Client: The target is a four helix bundle protein from Acidobacteriota: MASSYDDLRAWKQAMDLALAIYRNTRGFPKEELYGLTAQLRRAAVSVPSNIAEGKGRSSDKDFVLFLHHARGSLLELQTQLAIPTDLHYLTMPQAAQLLEQAEILAKTLNALINALKNPMAA

The starting antibody Fv, numbered sequentially along its heavy (HC) and light (LC) chains, is: VH: EVQLVQSGAEVKKPGASVKVSCKASGYTFTSYGMHWVRQAPGQGLEWIGGILPLLGKTFYRRKFQGRVTMTADTSTSTVYMELSSLRSEDTAVYYCARFRYVNPETQYWGQGTLVTVSS VL: DVQVTQSPSSLSASVGDRVTITCRSSESLLYNGGINKLSWYLHKPGKAPQLLIYEASNRLSGVPDRFSGSGSGTDFTLTISSLQPEDFATYYCQQLLYDPLTFGQGTKVEIK

Modelled complex:
Amino acid sequence: MASSYDDLRAWKQAMDLALAIYRNTRGFPKEELYGLTAQLRRAAVSVPSNIAEGKGRSSDKDFVLFLHHARGSLLELQTQLAIPTDLHYLTMPQAAQLLEQAEILAKTLNALINALKNPMAA
Amino acid sequence: EVQLVQSGAEVKKPGASVKVSCKASGYTFTSYGMHWVRQAPGQGLEWIGGILPLLGKTFYRRKFQGRVTMTADTSTSTVYMELSSLRSEDTAVYYCARFRYVNPETQYWGQGTLVTVSS
Amino acid sequence: DVQVTQSPSSLSASVGDRVTITCRSSESLLYNGGINKLSWYLHKPGKAPQLLIYEASNRLSGVPDRFSGSGSGTDFTLTISSLQPEDFATYYCQQLLYDPLTFGQGTKVEIK
Repeated sequence: MASSYDDLRAWKQAMDLALAIYRNTRGFPKEELYGLTAQLRRAAVSVPSNIAEGKGRSSDKDFVLFLHHARGSLLELQTQLAIPTDLHYLTMPQAAQLLEQAEILAKTLNALINALKNPMAA
Repeated sequence: EVQLVQSGAEVKKPGASVKVSCKASGYTFTSYGMHWVRQAPGQGLEWIGGILPLLGKTFYRRKFQGRVTMTADTSTSTVYMELSSLRSEDTAVYYCARFRYVNPETQYWGQGTLVTVSS
Repeated sequence: DVQVTQSPSSLSASVGDRVTITCRSSESLLYNGGINKLSWYLHKPGKAPQLLIYEASNRLSGVPDRFSGSGSGTDFTLTISSLQPEDFATYYCQQLLYDPLTFGQGTKVEIK
């Protein structure tokens, strides 16, 4: 049986990260609105969306599938941060903050996936 | 547990270079930035620069630009700081640190490396 | 560069005294309007700096209640309500919002 605290925590962490991405991309150049800004925001929103979609499914197997999609979107987001950081759209503290939030969420997602696959361990 | 273990003390002559290592363990190395801070005798803490290993991006305080190079080796979870053209005022204890941005458990400091530059 | 300036540079105090150290930043340290990116450290010779306060007012787990941080924007204060023997050290503030990261010049707290 999956921990209800862990799935609530994962969703809250994902929402916080998505909001942080919106806030930290607010100052990107306008020519990026449909480029890097849109890409980062899309990946960021996809994480909590997949968690919520999976929670609404009727089985833990389906939930795990959506949690893997959420983790995939999170990895995509982490990789995409390289370009705006190299272009100085993000300062070092901004990039570090976002990477740390992503790592915390990644650990929470992995723990949740493991708990759903191994109920006796939970 | 998280640990940052630095290389040992160095004695160098003016004009030489020094390369200090900082080996990280107990966490996902690439997900956190690593910073270098020094303290010269009788002086305060001075940030030198940092590296974000996942992004391969380095940031240096302007004072050190051109003399410092920071690199990361993800296969060994080790960050290096190389300071060139050493002068006597570079004598200091050099620390690596993972600064706190979100999680209180994530800020850690190495034990420090004394670099002595003697003429 | 964003400068953080501490006051005083040094002070002498006795065990039991209330100690107040200020830190002023040349730019606001409010992150996205809500979180002050200002930390306070304790540093003793021969040891790595020790984080005491993060985000201006939050004590790190294990830091005694006598340490408190306050302030917002550009003006910050570290208070030690009743100085203990182990508190004689140098204290630093650090801003973590702007490149480059910067420390205050330090405040040495010495036994009277």

Consultant: The structures and binding effects discussed here, however plausible, are predictions rather than measurements.

Client: What does LC D99K do?

Consultant: It is predicted to diminish binding sharply. LC D99 rests against target M92 and hydrogen-bonds to its backbone. Lysine cannot accept that bond, a likely cause, though the variant has no reliable pose.

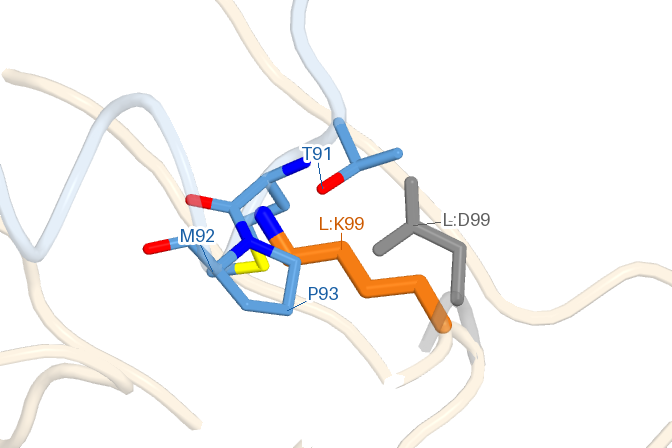
LC D99K near target T91, M92 and P93, with the old side chain gray, the new one orange and target residues blue. Throughout, dashed lines are the polar contacts of just the one model drawn; the discussion ignores those that don't recur across predictions.

Client: And HC G50R + HC K57L + HC V102L + LC Y98F?

Consultant: That ranks far worse, and its placement is uncertain. Leucine cannot keep HC K57's salt bridge to target D86, and HC R50 may crowd target M92, but no substitution can be singled out.

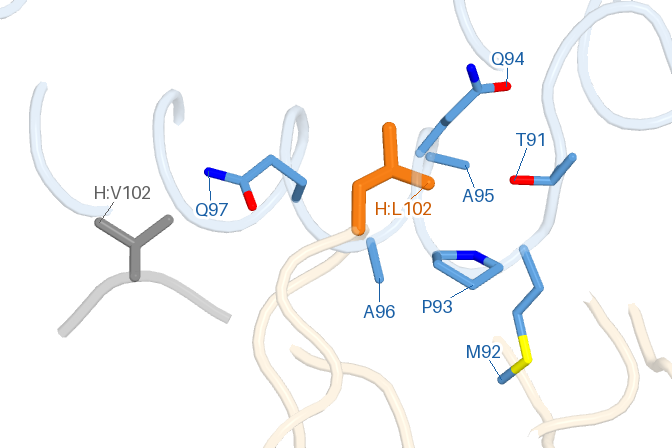
HC V102L overlaid on the earlier pose, with target T91 through Q97.

Client: What about HC L52I + HC L55Y + LC G33D + LC L97Q?

Consultant: Predicted binding is stronger, so this becomes the reference, the design to build on and compare against. HC Y55 keeps the leucine's contact with target L99 and trades other packing for a hydrogen bond to Q78, plausibly through its hydroxyl. HC I52 retains target A96 but loses M92, while LC D33 and LC Q97 only graze the target. The gain belongs to the set.

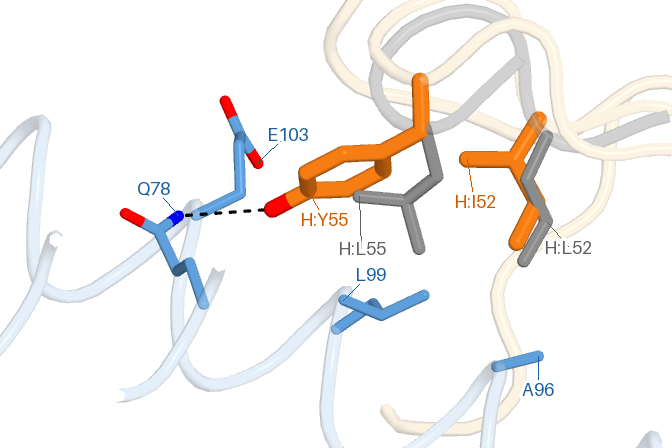
HC L55Y + HC L52I with target Q78, A96, L99 and E103.

Client: How does HC Y55F + LC N32D + LC L96G + LC P100D fare?

Consultant: It underperforms in silico. HC F55 packs against target L81, A82, T85 and L99 but lacks the bond to Q78. LC D32 gives up the asparagine's hydrogen bonds to target R23 and N24. Either loss could matter; the other two positions make little or no contact.

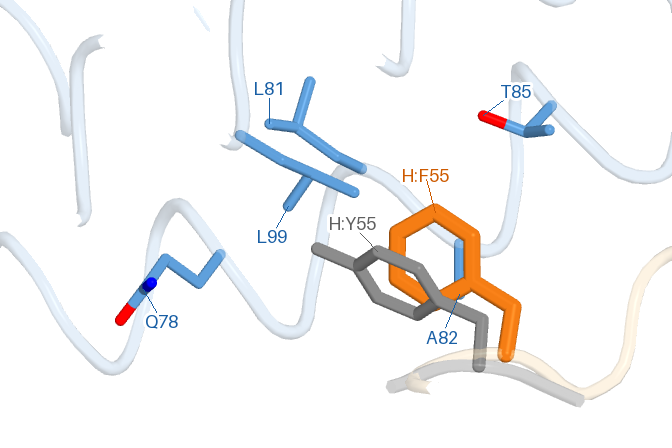
HC Y55F with target Q78, L81, A82, T85 and L99.

Client: What happens with HC V102W?

Consultant: Predicted binding is much weaker. Like valine, tryptophan touches target Q97 and Q101 and bonds to E100 through its backbone, but its packing shifts from E100 to I104. HC F59 also loses target T85. The bulky ring may disturb the fit, though these modest changes hardly explain so large a drop.

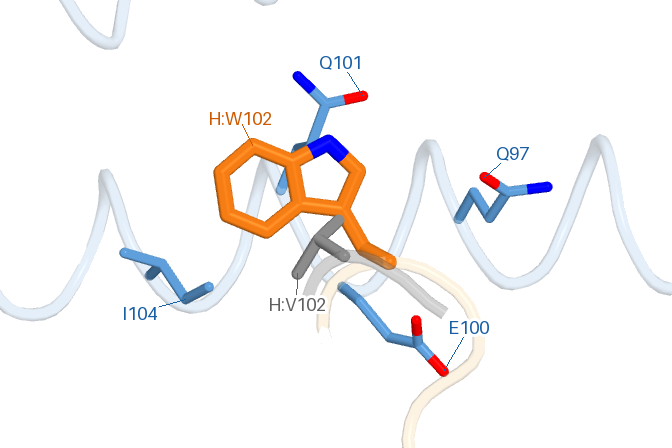
HC V102W with target Q97, E100, Q101 and I104.

Client: And HC P104A?

Consultant: It is strongly disfavored by the calculation. Contacts don't explain this: the proline has no consistent target partner, and the variant cannot be placed reliably. Proline's rigidity may shape the HC loop that meets target E100.

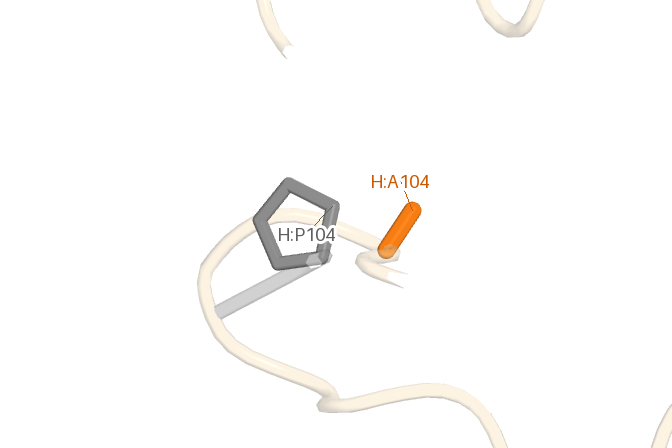
HC P104A, with no target residue close enough to show.

Client: How about HC S31R + HC I52V + HC F99L + LC L101D?

Consultant: It ranks far worse, with no trustworthy pose. In the reference, HC S31 hydrogen-bonds to target E103 and K107, and LC L101 lies against target M92. Arginine near a lysine, or aspartate against a nonpolar methionine, could be costly, but the effects cannot be separated.

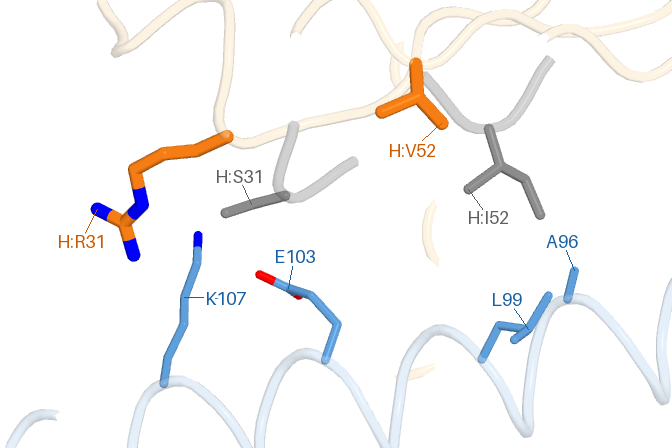
HC I52V + HC S31R with target A96, L99, E103 and K107.

Client: What does LC Y31D do?

Consultant: It is predicted to diminish binding. The tyrosine hydrogen-bonds to target N24 and leans on Q94, whereas the shorter aspartate only brushes Q97. HC S31's bond to target E103 and HC F59's contact with target T85 also disappear. A new salt bridge from LC D33 to target R23 apparently cannot compensate.

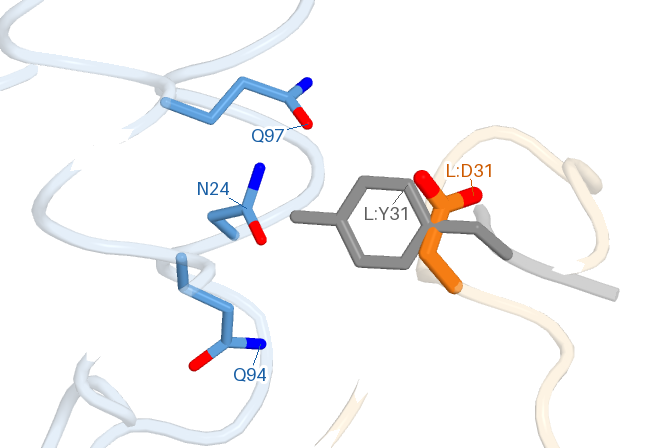
LC Y31D with target N24, Q94 and Q97.

Client: And HC Y55F + HC R100N + HC V102I + LC N32D?

Consultant: This ranks worse than the reference. HC F55 loses the bond to target Q78, HC N100 loses the arginine's packing against target E100 and I104, and HC I102 lacks valine's backbone bond to E100. LC D32 swaps hydrogen bonds with target R23 and N24 for a salt bridge to R26, seemingly too little to offset the combined losses.

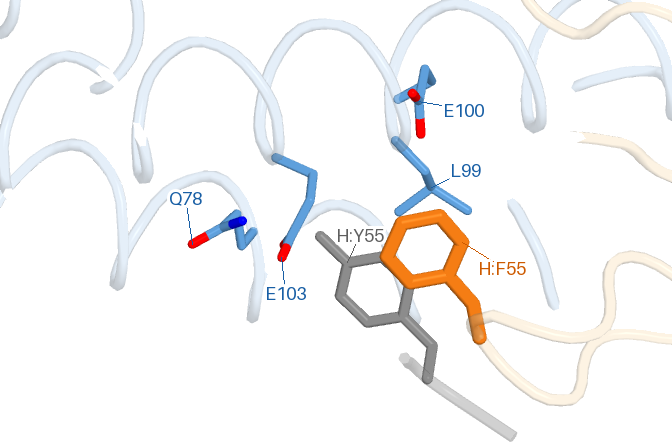
HC Y55F with target Q78, L99, E100 and E103.

Client: What about HC R100Y?

Consultant: It is predicted to boost binding and becomes the reference. The tyrosine only skims target E100, where arginine packs against E100 and I104, and HC Y101 also loses packing on E100. However, HC T28 and HC Y32 gain contact with target E103, including a hydrogen bond from the threonine. The benefit may therefore be indirect, through how the neighboring loop settles.

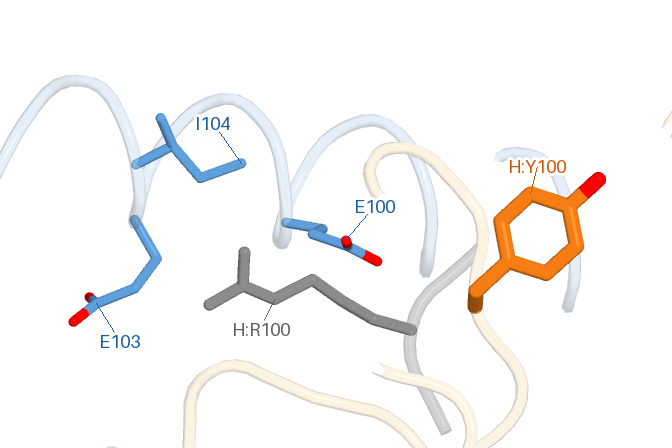
HC R100Y with target E100, E103 and I104.

Client: And HC Y100S?

Consultant: Predicted binding is about the same, so tyrosine stays. Serine adds a hydrogen bond to target E100, but HC N103 loses its own, amid other packing shifts. An aromatic ring seems unnecessary here.

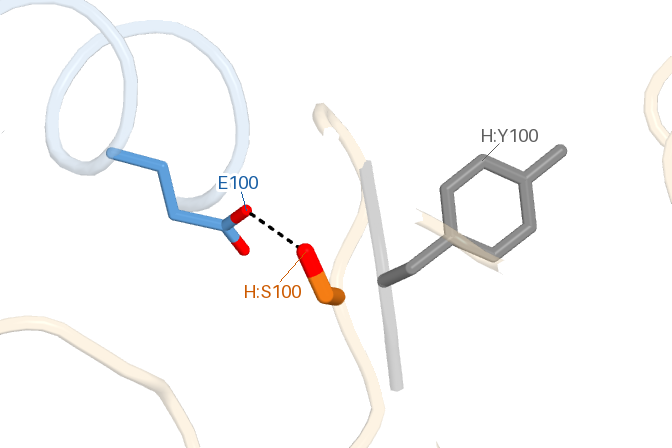
HC Y100S with target E100.

Client: How does HC Y55F + HC N103R + HC P104S + LC N32D fare?

Consultant: It underperforms badly in silico. HC F55 keeps only target L99, losing Q78, L81, A82 and T85. Hydrogen bonds vanish from HC position 103 to target E100, from LC position 32 to target R23, and from HC T28 and HC S31 to target E103, despite some new packing elsewhere. Replacing the proline may contribute, given the HC P104A result.

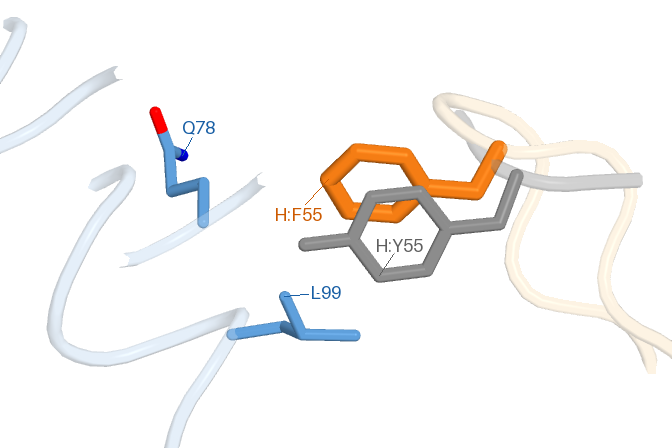
HC Y55F with target Q78 and L99.

Client: What about HC T28H + HC H35I + HC G50L + HC Y55T?

Consultant: The calculation strongly disfavors it and yields no dependable pose. Threonine probably cannot span the patch HC Y55 covers. The other substitutions could disturb HC T28's bond to target E103 and the fit of HC H35 and HC G50 around target M92.

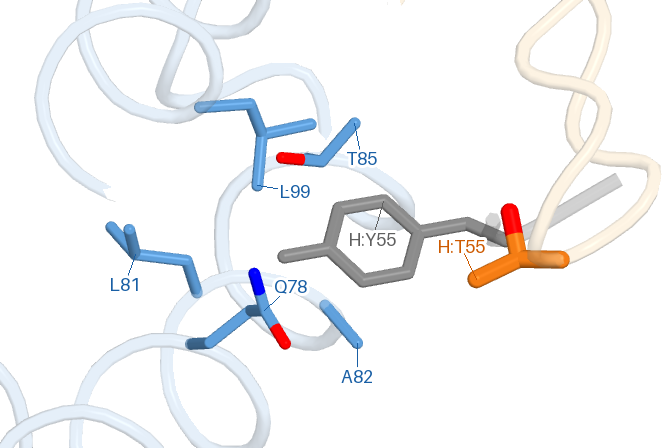
HC Y55T with target Q78, L81, A82, T85 and L99.

Client: And LC Q97L?

Consultant: It ranks about level, so glutamine stays. Both side chains make only glancing contact with target T91 and P93. This reversal suggests that LC L97Q contributes little to the earlier gain.

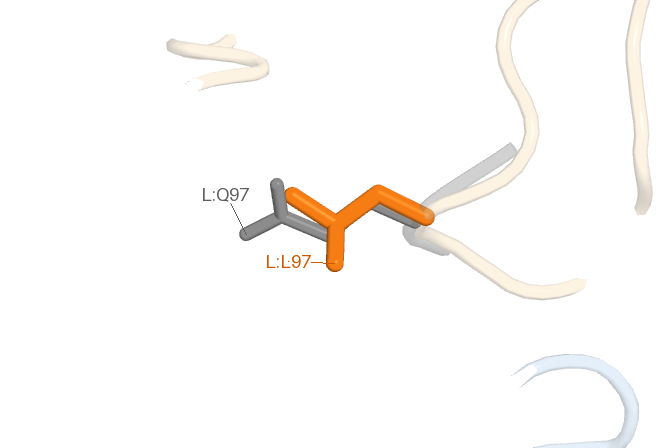
LC Q97L, with no target residue close enough to show.

Client: Which design is best overall?

Consultant: The one carrying HC L52I + HC L55Y + HC R100Y + LC G33D + LC L97Q, whose predicted binding is far stronger than the starting design's: VH: EVQLVQSGAEVKKPGASVKVSCKASGYTFTSYGMHWVRQAPGQGLEWIGGIIPLYGKTFYRRKFQGRVTMTADTSTSTVYMELSSLRSEDTAVYYCARFYYVNPETQYWGQGTLVTVSS VL: DVQVTQSPSSLSASVGDRVTITCRSSESLLYNDGINKLSWYLHKPGKAPQLLIYEASNRLSGVPDRFSGSGSGTDFTLTISSLQPEDFATYYCQQLQYDPLTFGQGTKVEIK

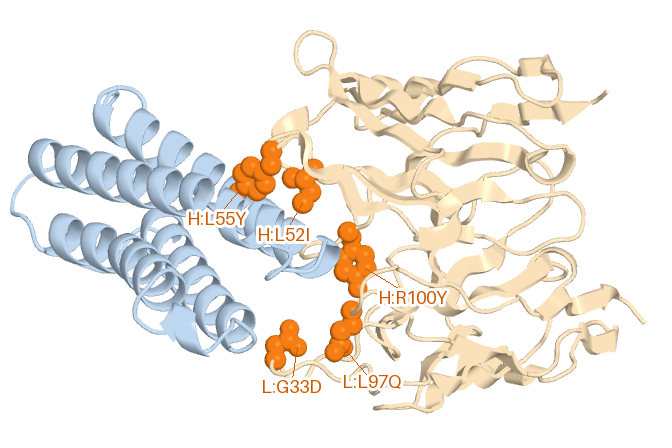
The final complex, with the target pale blue, the binder pale orange and side chains that differ from the start as orange spheres.

Client: What does this target want from a binder?

Consultant: The predictions favor hydrogen-bond donors facing its two helical glutamates: the small hydroxyl side chains of HC T28 and HC S31 for target E103, and the backbone of HC Y101 through HC N103 for target E100. That loop does best with compact valine at HC 102, proline at HC 104, and tyrosine or serine rather than arginine at HC 100.

They also favor an acceptor, LC D99, at the backbone of target M92, with HC H35 and HC F59 packing against that methionine, and LC Y31 reaching target N24. Support is less direct, coming from combined substitutions, for HC Y55 bonding to target Q78 while covering the L81 and L99 patch, HC K57 pairing with target D86, and LC N32 bonding to target R23.

The clearest things to avoid are lysine at LC 99, tryptophan at HC 102, alanine at HC 104 and aspartate at LC 31. Variants that enlarge HC G50, or that gain a salt bridge while shedding hydrogen bonds, also rank worse, although those causes are not isolated.